The target was a 3-hydroxyacyl-ACP dehydratase from Bacteroidota.

Target sequence: MLKFIPQRYPVVMIDTLIDCNEKETRTSLTIEPDNMFSENGIFTEAGLMENIAQTAASKVGYECMLLNKPVPPGFIGAVKNLQVFQFPKVGDTINTRISIENEVFGITLISGSVFLNGQEIASAEMKIVLNGTTL

Starting nanobody, numbered sequentially along the chain: QVQLVESGGGLVQAGGSLRLSCVVSGSTIGKHVAGWYRQAPGKQRELVAAIPGDGTKHYVDSVKGRFTISKDNAKKTVYLQMNSLKPEDTADYFCNLLINVYRGEQVWGQGTQVTVSS

Backbone model:
Amino acid sequence: MLKFIPQRYPVVMIDTLIDCNEKETRTSLTIEPDNMFSENGIFTEAGLMENIAQTAASKVGYECMLLNKPVPPGFIGAVKNLQVFQFPKVGDTINTRISIENEVFGITLISGSVFLNGQEIASAEMKIVLNGTTL
Amino acid sequence: QVQLVESGGGLVQAGGSLRLSCVVSGSTIGKHVAGWYRQAPGKQRELVAAIPGDGTKHYVDSVKGRFTISKDNAKKTVYLQMNSLKPEDTADYFCNLLINVYRGEQVWGQGTQVTVSS
């Protein structure tokens, strides 16, 4: 199911846009003690989903900046098939990668992977609907 | 609270080189997207180069191969090395720090003038 993914979500689940090119976007997040998606010192499934979604939003925002275009308020997308192999803890720094797998009829298929200490701890797929011929 | 101060502009003959510097106070720079923009008289401000975290540098086509963006996190300084300068590079050059790429929060410097004579 496709959902609206806002560019201006009130809780930010990325710290740094590390890299952004045509094939992949990478972000990092250090999980602070007061992170709202943490429970009993563990960063939750909802936190991982939000981190992946916000990595995609950061790609869109950065690419708009490079093209001197306004950042849209959001885009239509869905995170699906989330698999969590290990939950990160408060104090951990996670690195998230998304990459474009396919683009068909205005729909972009993105794969996402979350890493901790070089090891993949979660993976997901994301579909987004791009606005017209931009992006 | 965050302040950006550009320097290194000036008058240079075509084919020459300049190195612009942007010293940042009130923030670290390593996690932020840094950029250089320029504005020629009567034109809109345009992106020249950008560098996210410790990642892939982006350049507009008109400066590729001639300009290099870099940053020194320890010195809190963003650089633009400009080689093989052309008269069409004449503009005010502005440093930009994207404090929060997700929210679009930016800080701008006051600019430094580059004039390239033929």

All structures were computed, and every statement about binding is a prediction drawn from a modelled interface rather than a measurement.

## Variant 1: position 103

Swapping arginine 103 to lysine in CDR3 left predicted binding about the same, and the starting design remained the reference. Lysine kept the backbone hydrogen bond to the target's Arg8 and the packing against its Val12. Arginine's additional bond to the backbone of target Pro10 was lost, apparently at little cost.

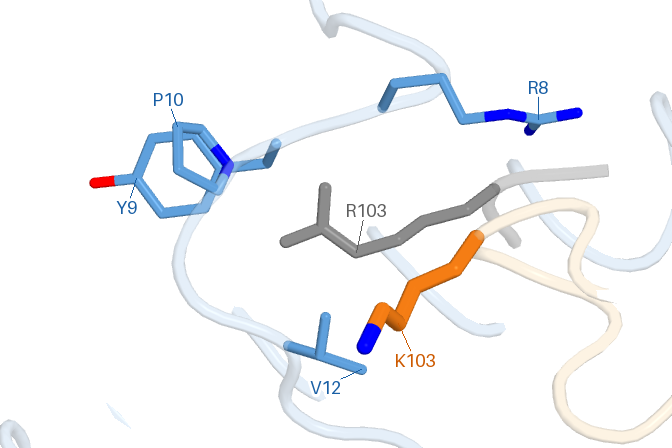
Arginine 103 to lysine beside Arg8, Pro10 and Val12, with the old side chain gray, the new one orange and target residues blue. The close-ups each come from a single predicted structure, whose polar contacts are dashed; the text follows the consensus of the predictions, so the two can differ.

## Variant 2: position 55

Changing glycine 55 to alanine in CDR2 was predicted to weaken binding. Glycine had formed a backbone-to-backbone hydrogen bond with the target's Ile18, whereas alanine made no lasting contact. Binder Thr56 also lost its backbone bond to target Asp19. The loop may have needed a conformation that glycine adopts more easily, and the swap was dropped.

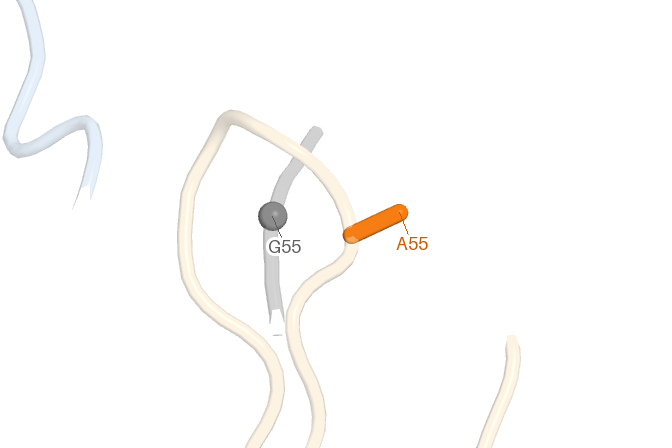
Glycine 55 to alanine, with the old binder laid onto the new pose and no target residue near enough to draw.

## Variant 3: position 102

With tyrosine 102 to arginine in CDR3, the modelled interaction got much weaker, and the reference stood. Tyrosine had lain against the target's Gln7, Arg8, Tyr9, Gln54 and Ala57, hydrogen bonding to the backbone of Pro6 and Tyr9. The arginine variant could not be placed reliably, so any explanation is tentative, but a positive charge near target Arg8 was plausibly unwelcome.

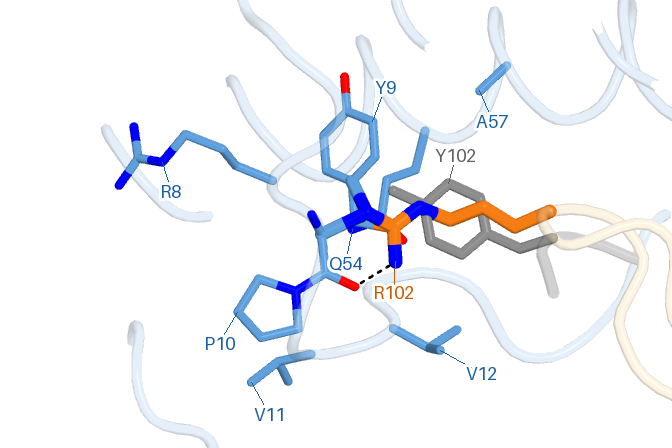
Tyrosine 102 to arginine, shown with target Arg8, Tyr9, Val12, Gln54 and Ala57.

## Variant 4: positions 54 and 102

Aspartate 54 to serine in CDR2, paired with tyrosine 102 to leucine, outperformed the reference in silico and replaced it. Aspartate had only grazed the target's Ile18, while serine formed a backbone-to-backbone bond with it. Leucine gave up tyrosine's hydrogen bonds, bonded through its backbone to target Gln7, and nestled against Val12, Ile14, Gln54, Ala57 and Ser58. That partly nonpolar patch seemed suited to an aliphatic side chain, though either swap could have contributed.

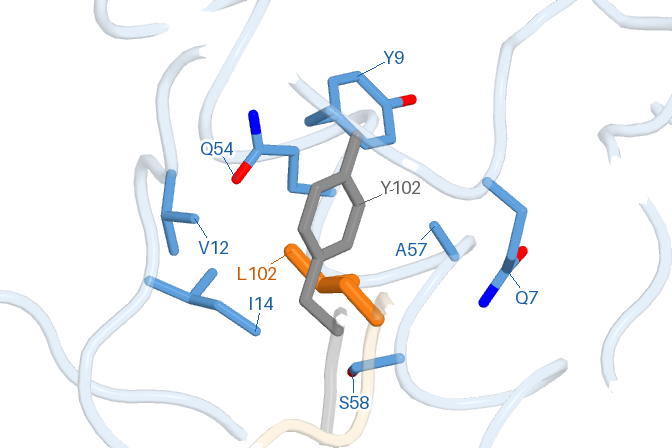
Tyrosine 102 to leucine among target Gln7, Val12, Ile14, Gln54, Ala57 and Ser58.

## Variant 5: positions 52 and 96

Proline 52 to leucine in CDR2 and asparagine 96 to arginine in CDR3 together made binding less likely, by the model. Proline had rested on the target's Ile18 and Asp19; leucine met Asp19, Cys20 and Tyr62. Arginine pressed against target Met65, which asparagine had only brushed. However, binder Tyr37 lost its packing there, and Gly53 and Gly55 lost backbone bonds to target Leu17 and Ile18. The pair was not kept.

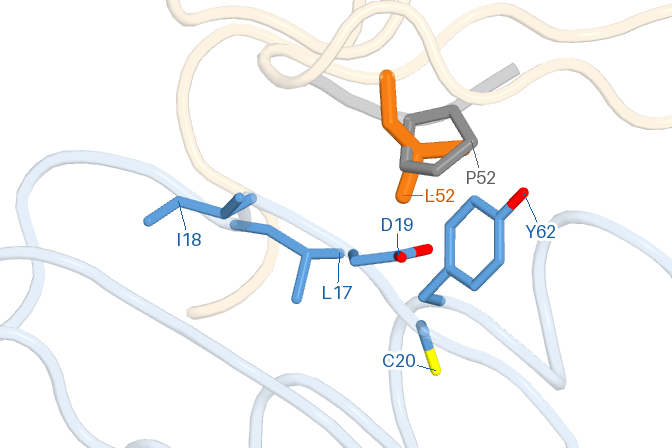
Proline 52 to leucine near target Leu17, Ile18, Asp19, Cys20 and Tyr62.

## Variant 6: positions 33 and 56

Valine 33 to isoleucine in CDR1, with threonine 56 to phenylalanine in CDR2, underperformed in silico and was set aside. Isoleucine kept valine's contact with the target's Tyr62 but exchanged Met65 for Leu17. Phenylalanine still lay against target Asn21 but lost threonine's hydrogen bonds to it and to Asp19. Removing a hydroxyl from this polar spot was a plausible, though unisolated, cause.

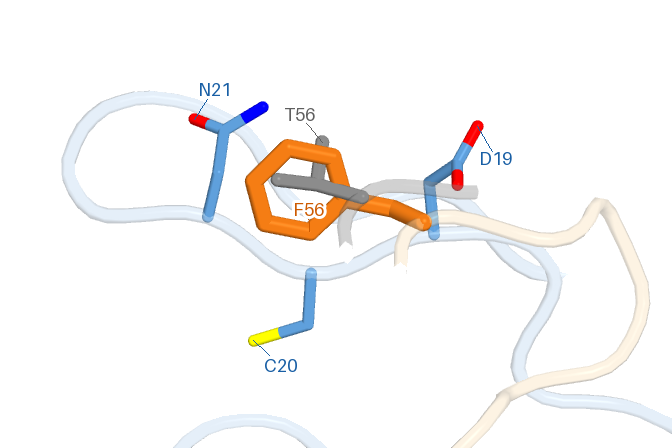
Threonine 56 to phenylalanine beside target Asp19, Cys20 and Asn21.

## Variant 7: positions 52 and 53

Proline 52 to leucine, combined with glycine 53 to alanine, was predicted to strengthen binding, and this variant became the reference. Leucine spanned the target's Leu17, Asp19, Cys20 and Tyr62, joining strand and helix contacts. Alanine traded glycine's backbone bonds for packing on target Ile18. Binder Gly55 and Thr56 lost backbone bonds too, but Ser54 gained hydrogen bonds to target Asp19 and the Ile18 backbone. Given variant 5, leucine's value apparently depended on the accompanying swap.

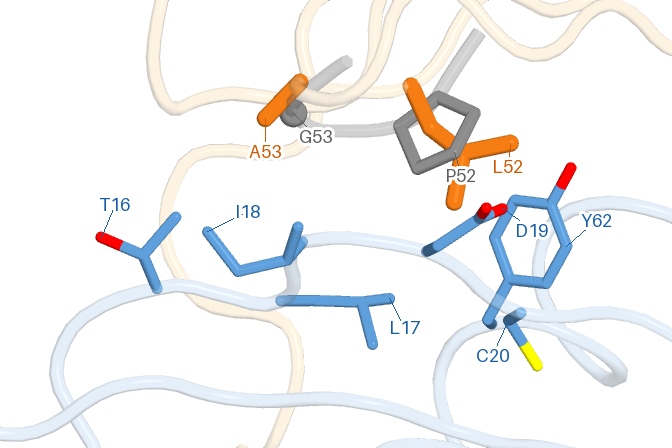
Proline 52 to leucine and glycine 53 to alanine, with target Leu17, Ile18, Asp19, Cys20 and Tyr62.

## Variant 8: position 56

After threonine 56 to serine, the modelled interaction got stronger, giving a new reference. Both residues hydrogen bonded to the target's Asp19, so the missing methyl group seemed dispensable. Binder Lys31 regained contact with target Thr16, while binder His58 left target Tyr62. These small shifts did not clearly explain the gain.

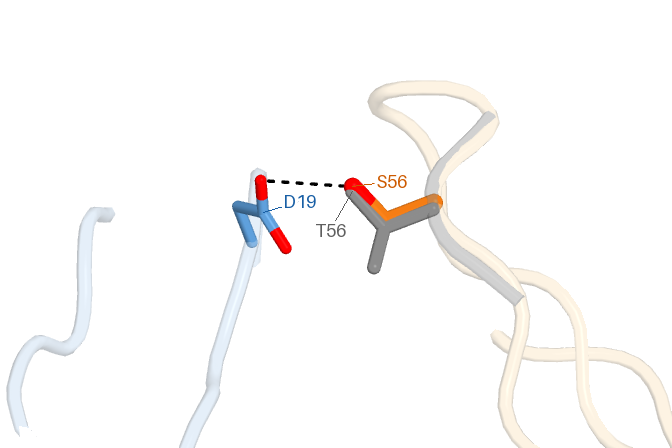
Threonine 56 to serine next to target Asp19.

## Variant 9: positions 56 and 98

Serine 56 to aspartate and leucine 98 to asparagine in CDR3 performed about level with the reference in silico and were not adopted. Aspartate replaced the hydrogen bond to the target's Asp19 with a close approach of like charges, while asparagine lay against target Met65 as leucine had. The contacts did not reveal why the expected repulsion was tolerated.

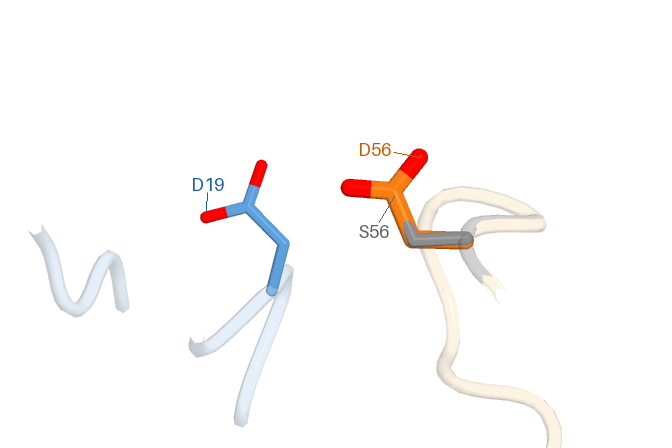
Serine 56 to aspartate facing target Asp19.

## Variant 10: positions 52 and 54

Leucine 52 to alanine, together with serine 54 to aspartate, was predicted to weaken binding sharply, and both were discarded. Alanine lost all of leucine's packing and merely skimmed the target's Ile18. Aspartate kept the backbone-to-backbone bond with Ile18 but lost serine's other hydrogen bonds and set a negative charge beside target Asp19. Lost nonpolar contact and repulsion could each have played a part.

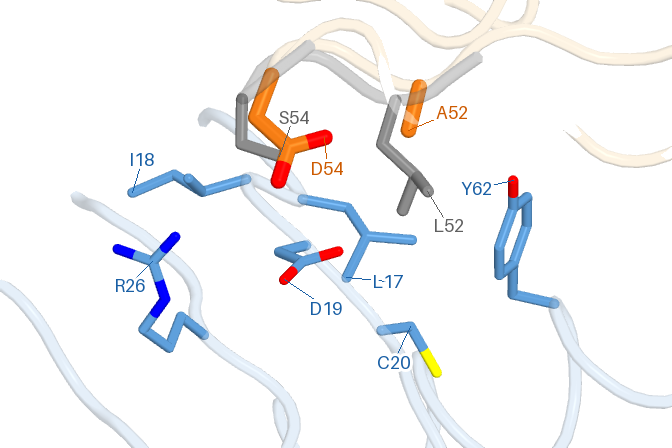
Leucine 52 to alanine and serine 54 to aspartate, with target Leu17, Ile18, Asp19, Cys20 and Tyr62.

## Variant 11: positions 52 and 102

A variant carrying leucine 52 to isoleucine and leucine 102 to tyrosine was less likely to bind, by the model, so the reference held. Isoleucine retained leucine's partners on the target and added Ile18. Tyrosine met target Gln7, Val12, Gln54 and Ala57 but lost Ile14, Ser58 and the backbone bond to Gln7. The visible losses lay at position 102, although the two effects were not separated.

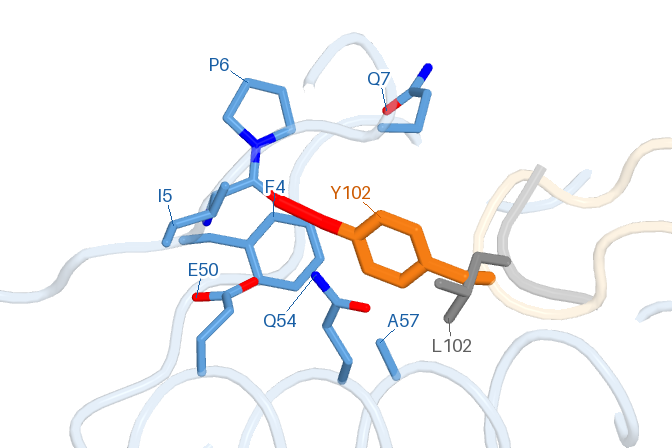
Leucine 102 to tyrosine near target Pro6, Gln7, Gln54 and Ala57.

## Variant 12: positions 52 and 58

Leucine 52 to phenylalanine and histidine 58 to tryptophan, both in CDR2, underperformed by a wide margin in silico and were not retained. Each larger residue kept its predecessor's partners, with tryptophan still on the target's Leu66. Yet binder Val33 lost target Tyr62 and Met65, and framework Tyr37 lost its bond to the Met65 backbone. The added bulk may have held the binder away from the helix.

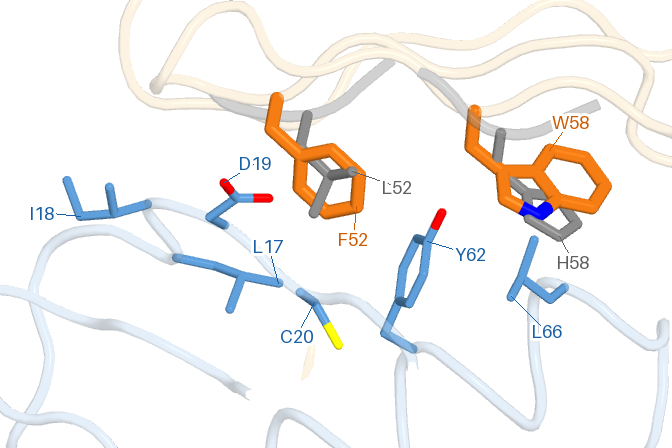
Leucine 52 to phenylalanine and histidine 58 to tryptophan, with target Leu17, Asp19, Cys20, Tyr62 and Leu66.

## Variant 13: positions 35 and 53

Glycine 35 to proline in CDR1, with alanine 53 to proline, made little difference to predicted binding and was not carried forward. Pro35 reached the target's Leu66, where glycine had only grazed Met65, and Pro53 extended alanine's Ile18 contact to Thr16 and Leu17. Binder Val33 and Tyr37 stopped packing against target Met65, and Leu52 left target Leu17, so gains and losses may have cancelled.

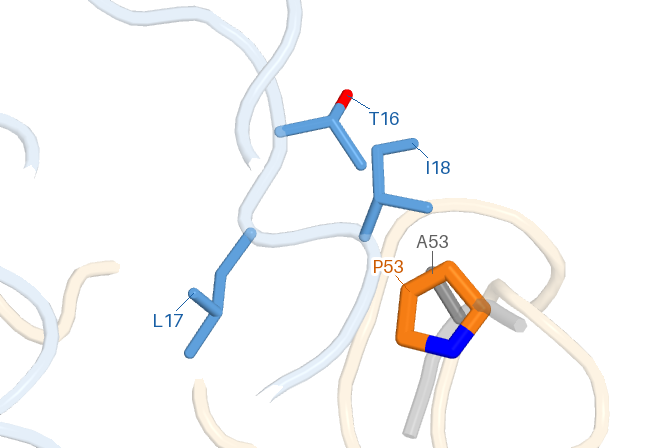
Alanine 53 to proline against target Thr16, Leu17 and Ile18.

## Variant 14: position 31

The swap of lysine 31 to leucine in CDR1 weakened the modelled interaction and was dropped. Lysine had rested on the target's Thr16, which leucine scarcely reached, and binder Val101 lost contact with target Leu17. A long, flexible side chain seemed better suited to this position than a shorter, branched one.

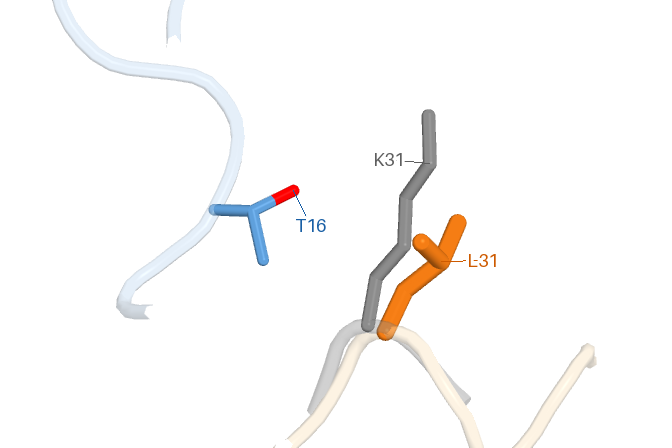
Lysine 31 to leucine beside target Thr16.

## Variant 15: position 100

Predicted binding was essentially unchanged by asparagine 100 to glutamine in CDR3, and the reference stayed. Asparagine had no stable partner on the target, and the longer glutamine only brushed its Val12, suggesting that neither amide contributed much directly.

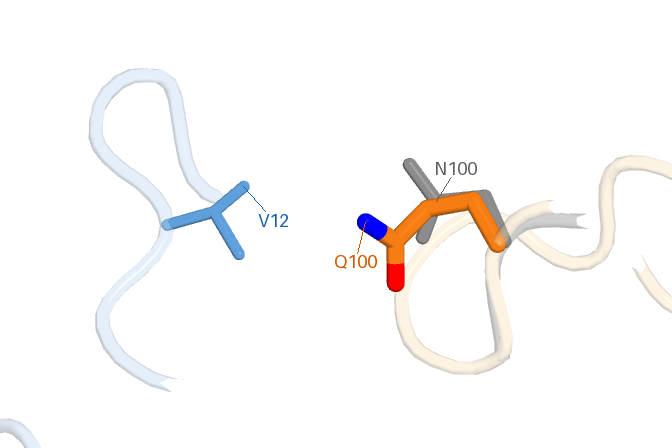
Asparagine 100 to glutamine near target Val12.

## Variant 16: position 102

On its own, leucine 102 to tyrosine was predicted to weaken binding and was not kept. Tyrosine preserved most of leucine's contacts and added a hydrogen bond to the backbone of the target's Pro6. However, it lost target Ser58, and binder Val101 lost target Gly61. A close fit against the helix appeared to matter more than the extra bond. This supported a role for leucine in variant 4 and for tyrosine in variant 11.

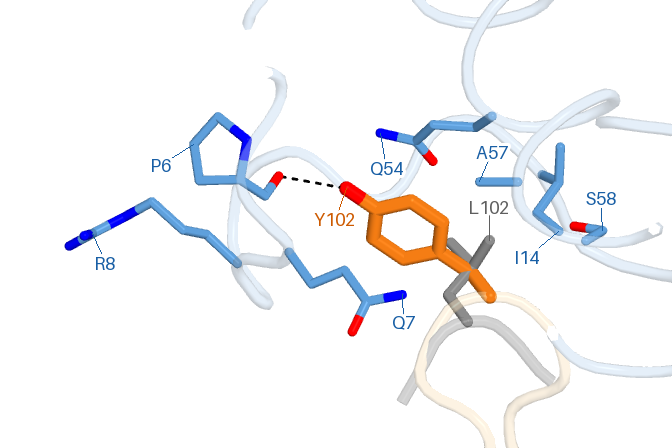
Leucine 102 to tyrosine among target Pro6, Gln7, Ile14, Gln54, Ala57 and Ser58.

## The resulting design

Variant 8 was the best overall, far outperforming the starting nanobody in silico with a confidently modelled interface. It carried proline 52 to leucine, glycine 53 to alanine, aspartate 54 to serine, threonine 56 to serine and tyrosine 102 to leucine.

Final sequence: QVQLVESGGGLVQAGGSLRLSCVVSGSTIGKHVAGWYRQAPGKQRELVAAILASGSKHYVDSVKGRFTISKDNAKKTVYLQMNSLKPEDTADYFCNLLINVLRGEQVWGQGTQVTVSS

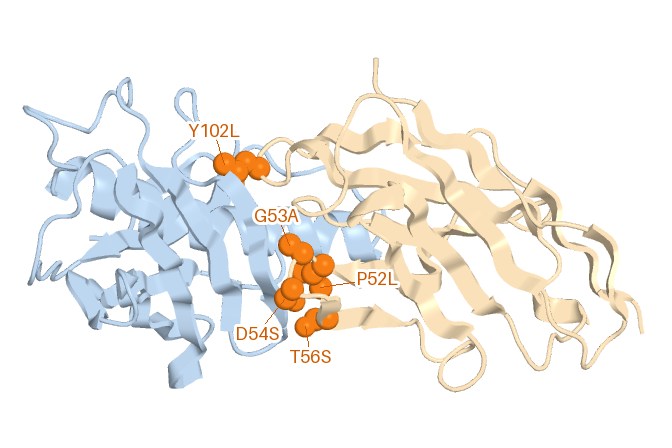
The whole final complex, with the target pale blue, the binder pale orange and side chains that differ from the start as orange spheres.

Along the target's strand from Thr16 to Cys20, the predictions favored a long lysine at binder position 31, a medium-sized leucine at 52 paired with alanine at 53, and glycine at 55. Serines at 54 and 56 supplied small hydroxyl partners for target Asp19. In CDR3, the predictions favored leucine at 102 against target Ile14, Gln54, Ala57 and Ser58, while 103 accepted either arginine or lysine. Binder Val33, Tyr37, Leu47, His58, Leu98 and Val101 completed the interface, largely by packing on the helix around target Tyr62, Met65 and Leu66.

The single swaps to avoid, by the model, were leucine at 31, alanine at 55, and tyrosine or especially arginine at 102. Tested only in pairs, and so less certain, were the warnings against shrinking 52, placing aspartate at 54, and putting bulky aromatics at 52, 56 or 58.